# Side-chain replacements in a minibinder against an NADPH-dependent FMN reductase

The target is an NADPH-dependent FMN reductase from Acidobacteriaceae.

Target sequence: MSTRVVAIVGSYRRGGATDSAVEAILEGARAKGAVTQTFRLKEQHLEFCKNCRACTQLPGEERCKCGQEDDLEPMLVAIDAADAVVLASPVNYYNVTALFRRFLERLLGYTYWPWEQNGPVMRSKLQPRKAVLVATAGMPGFLIPFATGASRALRLAAKMLGAKPVGRMWIGLMAGEQQPMLPARTLERARRLGMRLA

Starting binder sequence: SEPKERYLRSKIAILEDIIADFEQQIAQQKALRKQVKAQIKAAGKPDKKLNYKLSQIEKDIETLQDKLNKMQADKAETEKELAAQ

Structure prediction before any mutation:
Amino acid sequence: MSTRVVAIVGSYRRGGATDSAVEAILEGARAKGAVTQTFRLKEQHLEFCKNCRACTQLPGEERCKCGQEDDLEPMLVAIDAADAVVLASPVNYYNVTALFRRFLERLLGYTYWPWEQNGPVMRSKLQPRKAVLVATAGMPGFLIPFATGASRALRLAAKMLGAKPVGRMWIGLMAGEQQPMLPARTLERARRLGMRLA
Amino acid sequence: SEPKERYLRSKIAILEDIIADFEQQIAQQKALRKQVKAQIKAAGKPDKKLNYKLSQIEKDIETLQDKLNKMQADKAETEKELAAQ
Repeated sequence: MSTRVVAIVGSYRRGGATDSAVEAILEGARAKGAVTQTFRLKEQHLEFCKNCRACTQLPGEERCKCGQEDDLEPMLVAIDAADAVVLASPVNYYNVTALFRRFLERLLGYTYWPWEQNGPVMRSKLQPRKAVLVATAGMPGFLIPFATGASRALRLAAKMLGAKPVGRMWIGLMAGEQQPMLPARTLERARRLGMRLA
Repeated sequence: SEPKERYLRSKIAILEDIIADFEQQIAQQKALRKQVKAQIKAAGKPDKKLNYKLSQIEKDIETLQDKLNKMQADKAETEKELAAQ
């Protein structure tokens, strides 16, 4: 059986460090026979969440659709059919990008949260997918999960999508370069993580 | 409207790609099933490893077929919505 891998990329610009890490992960997965697909959030027509909670009201184990007719549902169809997801964002202002945050806020349909209930609960406790989490920042990579909210945002996105994190890349970048090249060893680690998704 | 029509066409395109992939995987599993059934026949005696392998292939075919059926139904409904635009 062929593994399907979907990447969700929250970078504003093509060809940066975040994009390069994601492509290396996908190359690793394809080397093991995976079919890959990338959604760049900058290129999707996504509205902001209206905070109406309509998608959370009916009981059931399957996600409910958001009533907004934009590119969210096509992306979620692809993710629902996937065996793995790569969730990636550069760090902007100590968190994921606004693009990634907008996408994350649109995932409430995976929860049941009727008006009488104090907080949301996941509609399904199953985690049928694997996730790899990627963040890039102008700080040492080991500091990203401690000095930013990006790790938490990416883990929450994985939880909403029913994906268990099996790998993480916290990539520190040299300041002052518009499109820094990733070290060869970083790209090789990315490829190995991708191989583990297949 | 134009935004809704684009959304529906995008969804159909994604469903078509997934459907084609699952159809190919089902065909591959059916070919493997035929191969394993031939190995069982050639063994001439019950073989636990081959029987287990066959059972797993049958489960995989059933799972893929169920997913395919759901995707085809979703595509058909989406096409009806597009035609109503």

All structures and effects on binding here are computed, not measured, with each verdict resting on a modelled interface.

## Round 1: p.Arg6Lys + p.Ile18Met

Carrying p.Arg6Lys + p.Ile18Met, the complex is predicted to be far less stable than with the starting design, the initial running best. Originally, on the binder's first helix, Arg6 lies against target His45 and Ile18 against target Val77 and Ala81. The variant has no reliable placement. Losing either the flat guanidinium group or the branched hydrophobic side chain could be responsible.

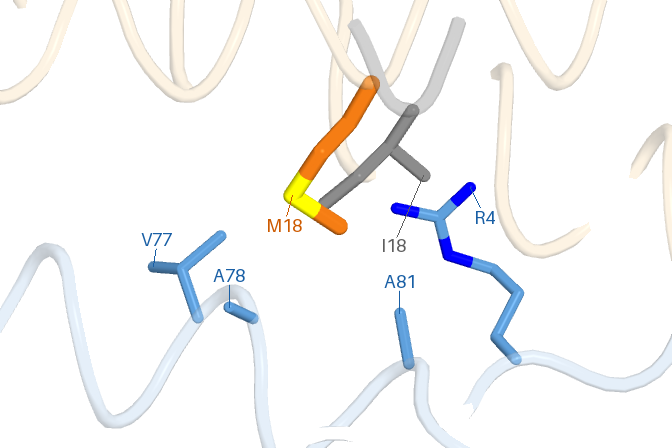
The p.Ile18Met site, with the old side chain gray, the new one orange, and target Arg4, Val77, Ala78 and Ala81 blue. Dashes in these pictures mark polar contacts in a single prediction; the text goes by what most predictions agree on, which may be fewer bonds.

## Round 2: p.Arg6Tyr + p.Asp21His

With p.Arg6Tyr + p.Asp21His in place, the binder is expected to fall far short of the running best. Binder Asp21 normally forms a salt bridge with target Arg4, which histidine cannot reproduce, and the arginine beside target His45 goes too. No dependable binding geometry emerges, and the two effects cannot be separated.

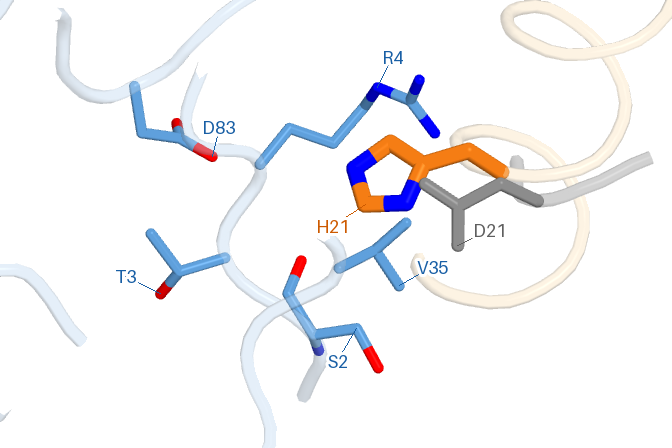
Binder p.Asp21His near target Ser2, Arg4, Val35 and Asp83.

## Round 3: p.Ile14Val + p.Asp17Gln + p.Ala27Val + p.Asp60Asn

As a variant of the running best, p.Ile14Val + p.Asp17Gln + p.Ala27Val + p.Asp60Asn is a stronger predicted binder. The smaller Val14 keeps target Pro74 and Ala78 but loses Phe39. Binder Gln17 trades a salt bridge to target Arg4 for a glancing contact with target Gln37. Position 27 still has no steady partner, and position 60, on the second helix, stays against target Met1.

Elsewhere, binder Gln25 and Met71 lose their packing with target Met1 and Ala81, respectively. These contacts do not explain the gain. All four replacements are carried forward.

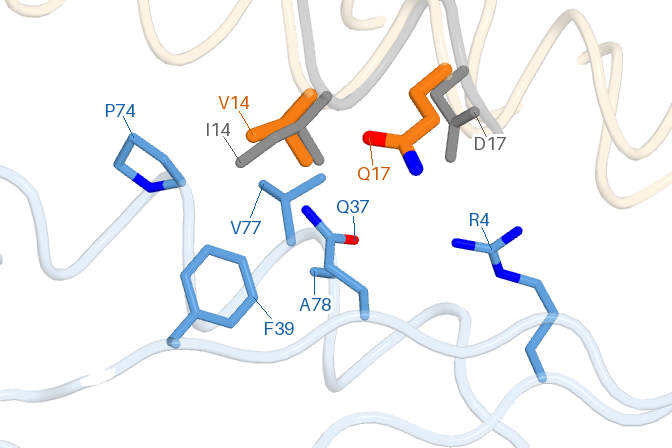
Binder p.Ile14Val + p.Asp17Gln with target Arg4, Gln37, Phe39, Pro74 and Ala78.

## Round 4: p.Tyr7Met

Carrying p.Tyr7Met, the modelled complex appears more stable than the running best. Binder Met7 retains the tyrosine's packing against target Glu69, Asp70 and Pro74 but leaves Glu73. Binder Ser10 now meets target Pro74, and binder Lys11 reaches target Val77 as binder Ile18 loses it. A slimmer, flexible side chain may let the helix settle more comfortably. Met7 is kept.

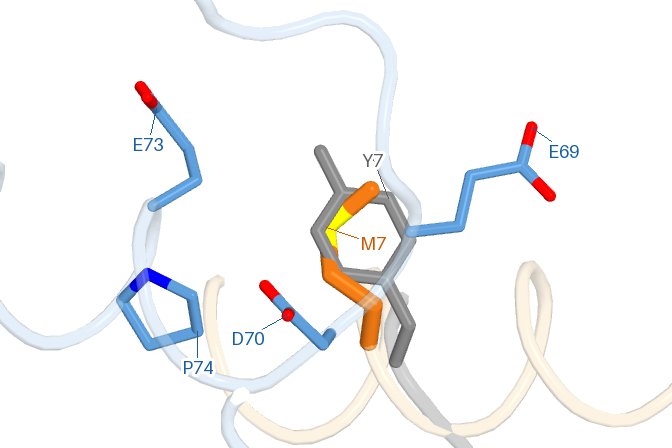
Binder p.Tyr7Met beside target Glu69, Asp70, Glu73 and Pro74.

## Round 5: p.Arg6Phe + p.Gln25Met + p.Leu64Asp + p.Lys67Ile

With p.Arg6Phe + p.Gln25Met + p.Leu64Asp + p.Lys67Ile, the binder is predicted to underperform the running best by a wide margin. Beforehand, Arg6 meets target His45, Gln25 hydrogen-bonds to the backbone of target Ser2, Leu64 rests on target Met1, and Lys67 grazes target Met1 and Asp83. The variant's placement is uncertain. Plausible costs include losing the glutamine amide and putting a charge beside the target methionine.

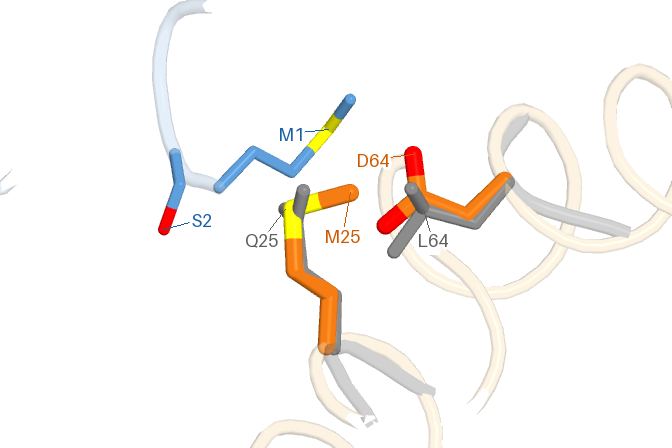
Binder p.Gln25Met + p.Leu64Asp, overlaid on the earlier design's pose, with target Met1 and Ser2.

## Round 6: p.Pro3Tyr + p.Leu64Ile

The variant p.Pro3Tyr + p.Leu64Ile is computed to be a weaker binder than the running best. Whereas Pro3 only brushes target Glu69, Tyr3 lies against target His45, and Ile64 keeps the contact with target Met1. Binder Arg6 gains a salt bridge to target Asp71, and Ile18 regains target Val77. However, binder Val14 loses target Pro74, and binder Glu81 approaches the like-charged target Glu69, which may outweigh those gains.

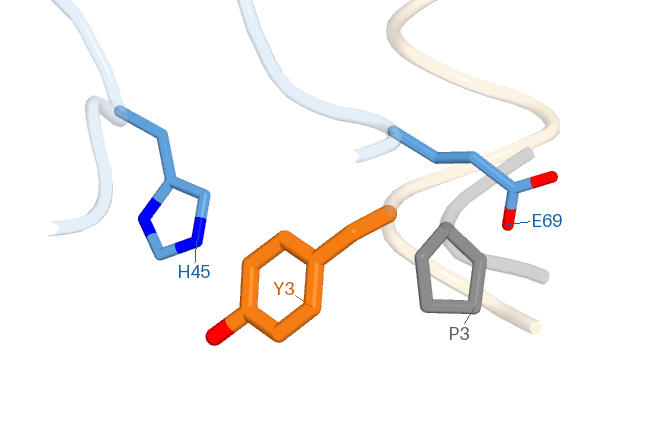
Binder p.Pro3Tyr with target His45 and Glu69.

## Round 7: p.Asp21Asn + p.Phe22Val

Carrying p.Asp21Asn + p.Phe22Val, the complex is expected to be much less stable than the running best. Both original residues engage target Arg4, Asp21 through a salt bridge and Phe22 through packing. Asparagine removes the charge and valine the ring, and the binder can no longer be positioned with confidence. This suggests that holding the target arginine matters, without showing which partner matters more.

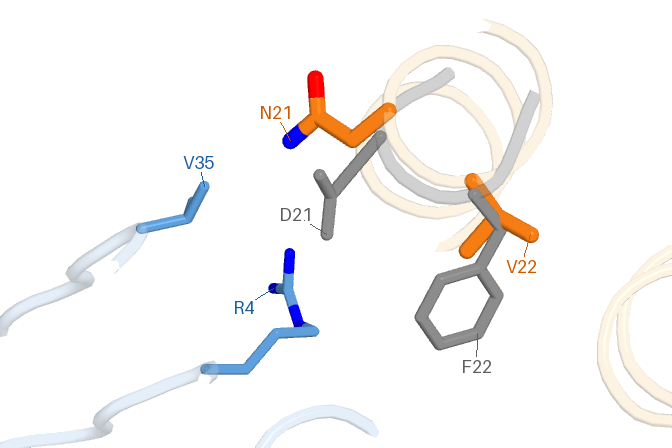
Binder p.Asp21Asn + p.Phe22Val, superimposed on the earlier design's pose, near target Arg4 and Val35.

## Round 8: p.Lys4Arg + p.Ser10Glu + p.Gln29Arg + p.Leu64Gly

With p.Lys4Arg + p.Ser10Glu + p.Gln29Arg + p.Leu64Gly in place, predicted binding drops far below the running best. The binder adopts a different pose. Position 4 loses its salt bridge to target Glu69, position 10 leaves target Pro74, and position 64 exchanges packing with target Met1 for a faint touch on target Leu58.

Binder Gln29 had skimmed target Met1, whereas Arg29 meets target Leu58, hydrogen-bonds to the backbone of target Pro59 and sits near the like-charged target Arg123. No single replacement can be blamed for the rearrangement.

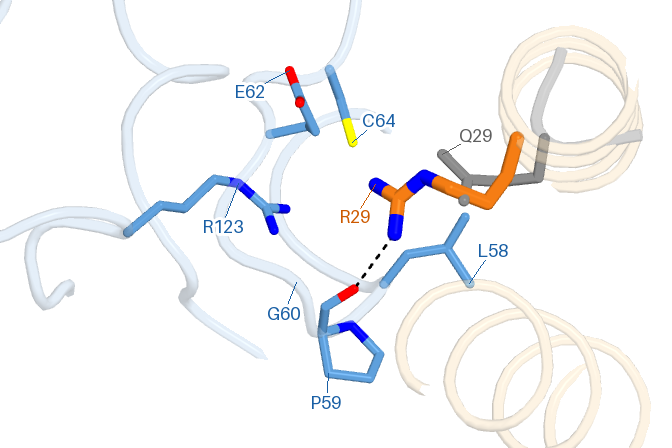
Binder p.Gln29Arg, with the old binder laid onto the new pose, near target Leu58, Pro59 and Arg123.

## Round 9: p.Ser1Arg + p.Arg6Lys + p.Ile18Val + p.Gln25His

As a variant of the running best, p.Ser1Arg + p.Arg6Lys + p.Ile18Val + p.Gln25His is a far weaker predicted binder. Position 1 loses its slight contact with target Glu69, and Lys6 leaves target His45 for a salt bridge with target Asp71. Val18 keeps target Ala81 but not Arg4, while His25 preserves the backbone hydrogen bond to target Ser2 and adds packing with target Met1.

Binder Asp74 pairs with target Lys65 but also nears the acidic target Glu73. Binder Phe22 releases target Arg4, and binder Asn60 and Leu64 release target Met1, so lost packing may underlie the decline.

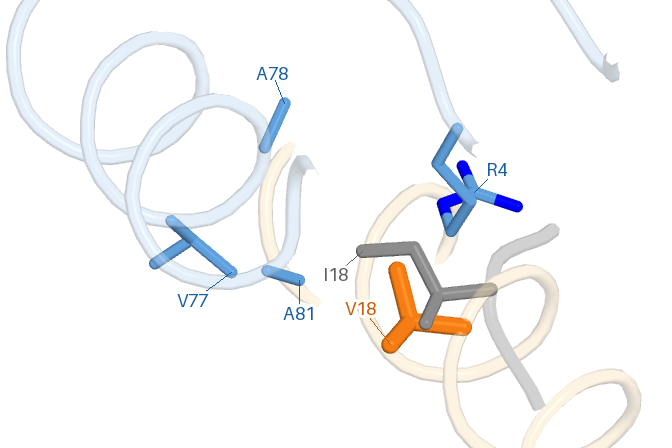
Binder p.Ile18Val among target Arg4, Val77, Ala78 and Ala81.

## Round 10: p.Met7Glu

Carrying p.Met7Glu, the modelled complex appears far less stable than the running best. Binder Glu7 gains a salt bridge to target Lys65 and a hydrogen bond to the backbone of target Asp70, but loses methionine's contact with target Pro74. It also remains against target Glu69 and Asp70. Confining a carboxylate among these acids probably costs more than the new bonds return.

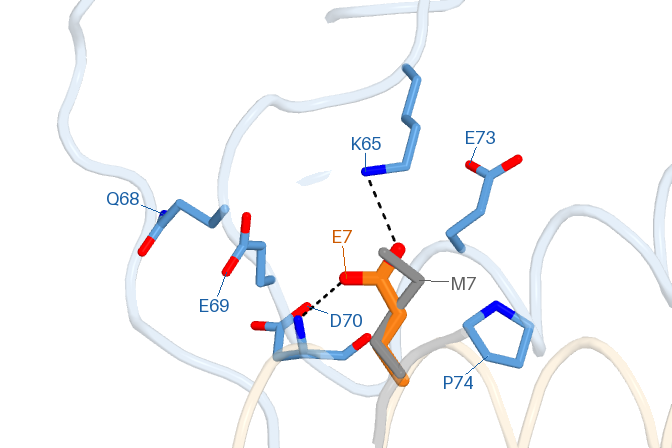
Binder p.Met7Glu with target Lys65, Glu69, Asp70 and Pro74.

## Round 11: p.Ser10Tyr + p.Val14Ile

With p.Ser10Tyr + p.Val14Ile in place, the binder is predicted to outbind the running best. Where Ser10 meets only target Pro74, Tyr10 spreads across target Asp71 and Pro74 and hydrogen-bonds to target Gln44. The restored Ile14 reaches target Phe39, keeping Ala78 and leaving Pro74. Binder Arg6 also gains a salt bridge to target Asp71. The larger side chains seem to fill this surface better, and both are carried forward.

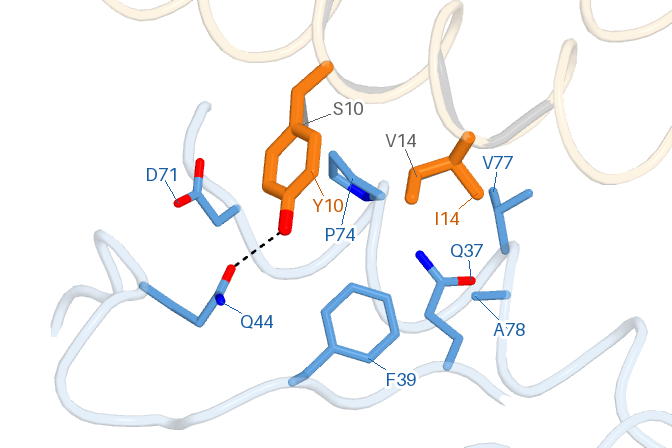
Binder p.Ser10Tyr + p.Val14Ile with target Phe39, Gln44, Asp71, Pro74 and Ala78.

## Round 12: p.Leu64Met

The variant p.Leu64Met is computed to bind far more weakly than the running best. Either side chain lies against target Met1. Elsewhere, binder Gln17 loses a hydrogen bond to target Gln37, binder Asp74 nears the like-charged target Glu73, and binder Ile18 picks up target Arg4. Leucine's shape may help seat the binder, although the local contact does not explain so large a loss.

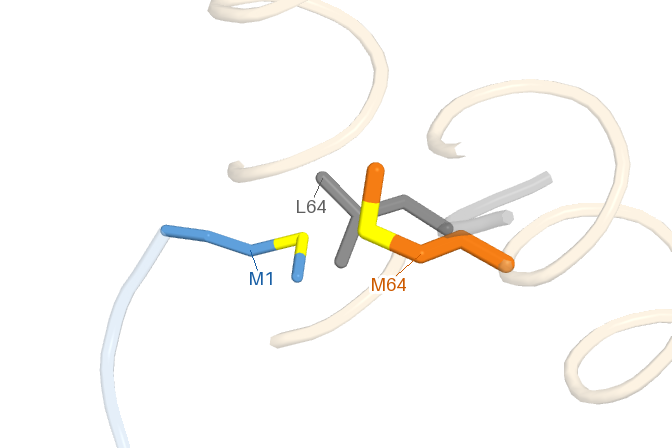
Binder p.Leu64Met beside target Met1.

## Round 13: p.Tyr10Arg + p.Lys67Arg

Carrying p.Tyr10Arg + p.Lys67Arg, the complex is predicted to be about as stable as the running best. Binder Arg10 keeps tyrosine's hydrogen bond to target Gln44 and its packing, adding a salt bridge to target Asp71. Arg67 turns a marginal contact with target Asp83 into a salt bridge, and binder Ser1 hydrogen-bonds to target Glu69.

Meanwhile, binder Lys4 and Arg6 lose their bridges to target Glu69 and Asp71, Gln17 loses its bond to target Gln37, and Asp74 approaches target Glu73. Gains and losses apparently cancel, and neither replacement is kept.

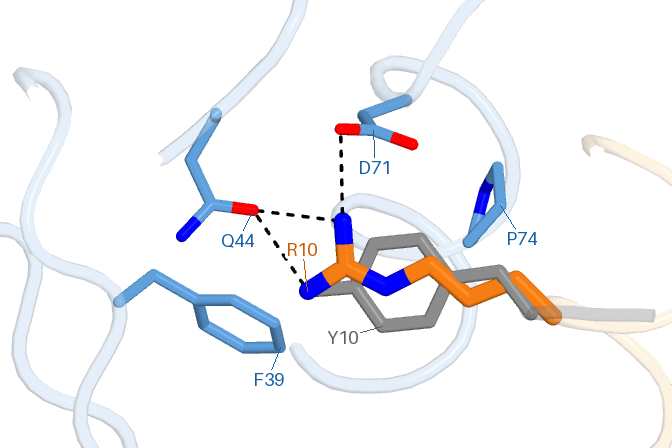
Binder p.Tyr10Arg with target Phe39, Gln44, Asp71 and Pro74.

## Round 14: p.Arg6Asp + p.Asp74Asn

With p.Arg6Asp + p.Asp74Asn, the binder is expected to trail far behind the running best. Arg6 packs against and hydrogen-bonds to target His45 while bridging to target Asp71. Asp6 has no lasting contact, plausibly because it is shorter and repelled by the target aspartate. Binder position 74 grazes target Val77 either way. Binder Gln17 also loses its bond to target Gln37, while Ile18 gains target Arg4.

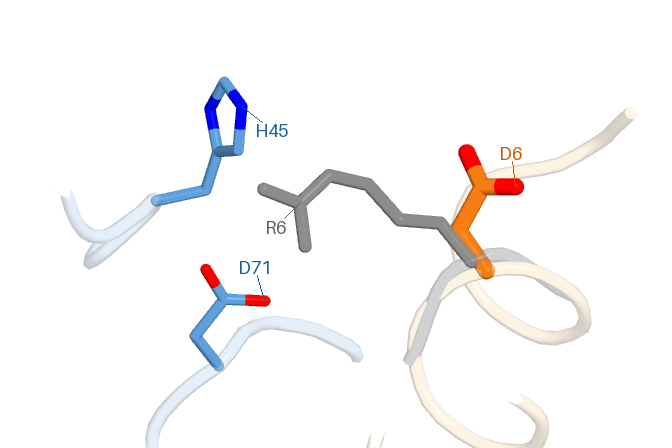
Binder p.Arg6Asp near target His45 and Asp71.

## Round 15: p.Leu15Lys + p.Lys67Glu

As a variant of the running best, p.Leu15Lys + p.Lys67Glu is a much weaker predicted binder. Leu15 originally covers target Val77, and Lys67 lightly touches target Met1 and Asp83. The variant yields no trustworthy pose. A charge facing the hydrophobic valine could be costly, as could an acid near the target aspartate.

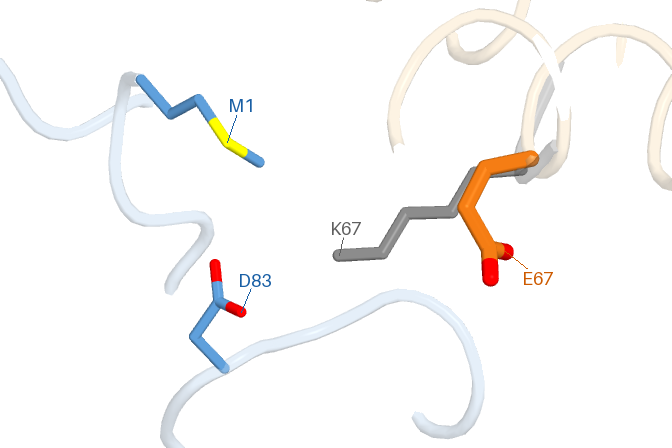
Binder p.Lys67Glu, overlaid on the earlier design's pose, with target Met1 and Asp83.

## Round 16: p.Leu64Trp

Carrying p.Leu64Trp, the computed complex appears far less stable than the running best. Leucine's packing against target Met1 gives way to marginal contacts with target Met1 and Ser2. The bulky indole presumably fits poorly. Together with the methionine result, this suggests that hydrophobicity alone is insufficient here.

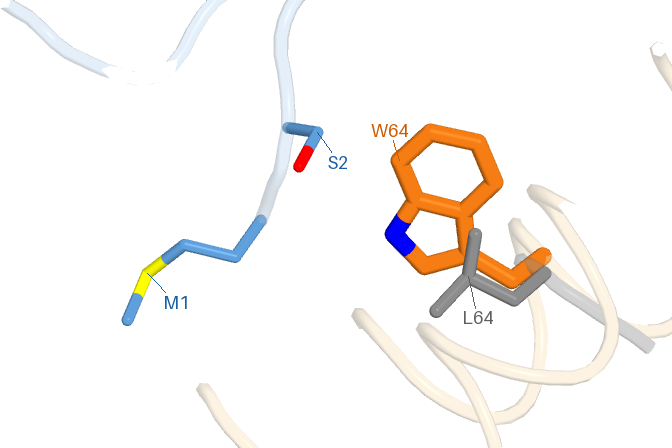
Binder p.Leu64Trp beside target Met1 and Ser2.

## Round 17: p.Asp74Asn

With p.Asp74Asn in place, the binder is predicted to match the running best. Both side chains only skim target Val77, so the charge seems to matter little, and the replacement is not adopted. Its neutrality points to p.Arg6Asp as the source of the large loss in round 14.

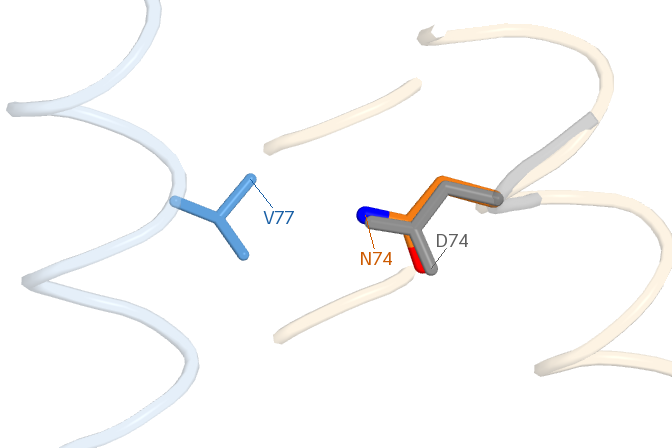
Binder p.Asp74Asn near target Val77.

## Round 18: p.Tyr10Phe

The variant p.Tyr10Phe is a weaker predicted binder than the running best. The ring still rests on target Asp71 and Pro74, but without the hydroxyl it cannot hydrogen-bond to target Gln44. That bond probably contributes, consistent with its retention by Arg10 in round 13. Tyr10 stays.

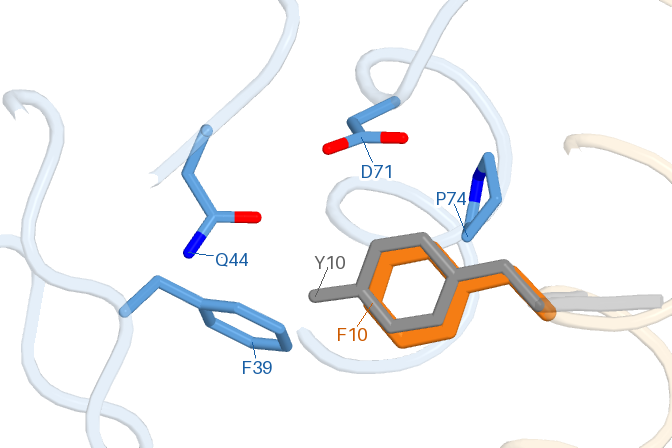
Binder p.Tyr10Phe with target Phe39, Gln44, Asp71 and Pro74.

## The resulting design

The overall best comes from round 11 and is predicted to bind far better than the start, with a confidently modelled interface. It carries p.Tyr7Met + p.Ser10Tyr + p.Asp17Gln + p.Ala27Val + p.Asp60Asn, position 14 having returned to isoleucine.

Final binder sequence: SEPKERMLRYKIAILEQIIADFEQQIVQQKALRKQVKAQIKAAGKPDKKLNYKLSQIEKNIETLQDKLNKMQADKAETEKELAAQ

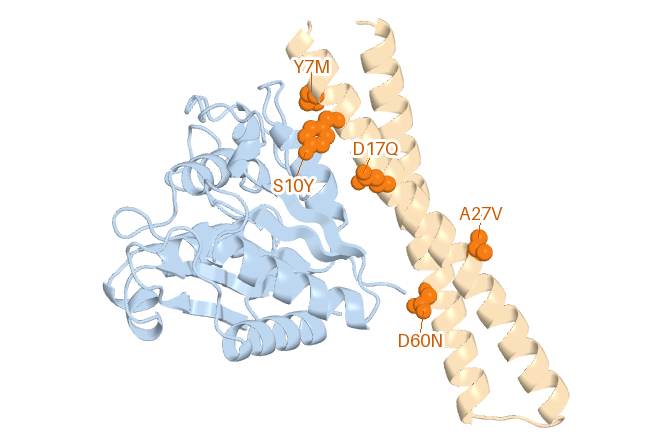
The whole final complex, with the target pale blue, the binder pale orange and side chains that differ from the start as orange spheres.

## What this target wants from a binder

The predictions favor an interface carried mainly by the binder's first helix. Near its beginning, positive Lys4 and Arg6 complement target Glu69 and Asp71. Position 7 does best with neutral, flexible methionine, and position 10 with a side chain that both covers target Pro74 and hydrogen-bonds to target Gln44.

Further along, hydrophobic Ile14, Leu15 and Ile18 cover target Phe39, Val77, Ala78 and Ala81, while acidic Asp21 and aromatic Phe22 hold target Arg4. The amides of binder Gln17 and Gln25 bond to target Gln37 and the backbone of target Ser2. These preferences are less certain because they rest on combined replacements. On the second helix, leucine is favored at position 64, against target Met1.

The predictions disfavor acids at binder positions 6 and 7, removal of the Tyr10 hydroxyl, and methionine or tryptophan at position 64. They also give little reward for new salt bridges that come at the expense of existing packing or charge pairs.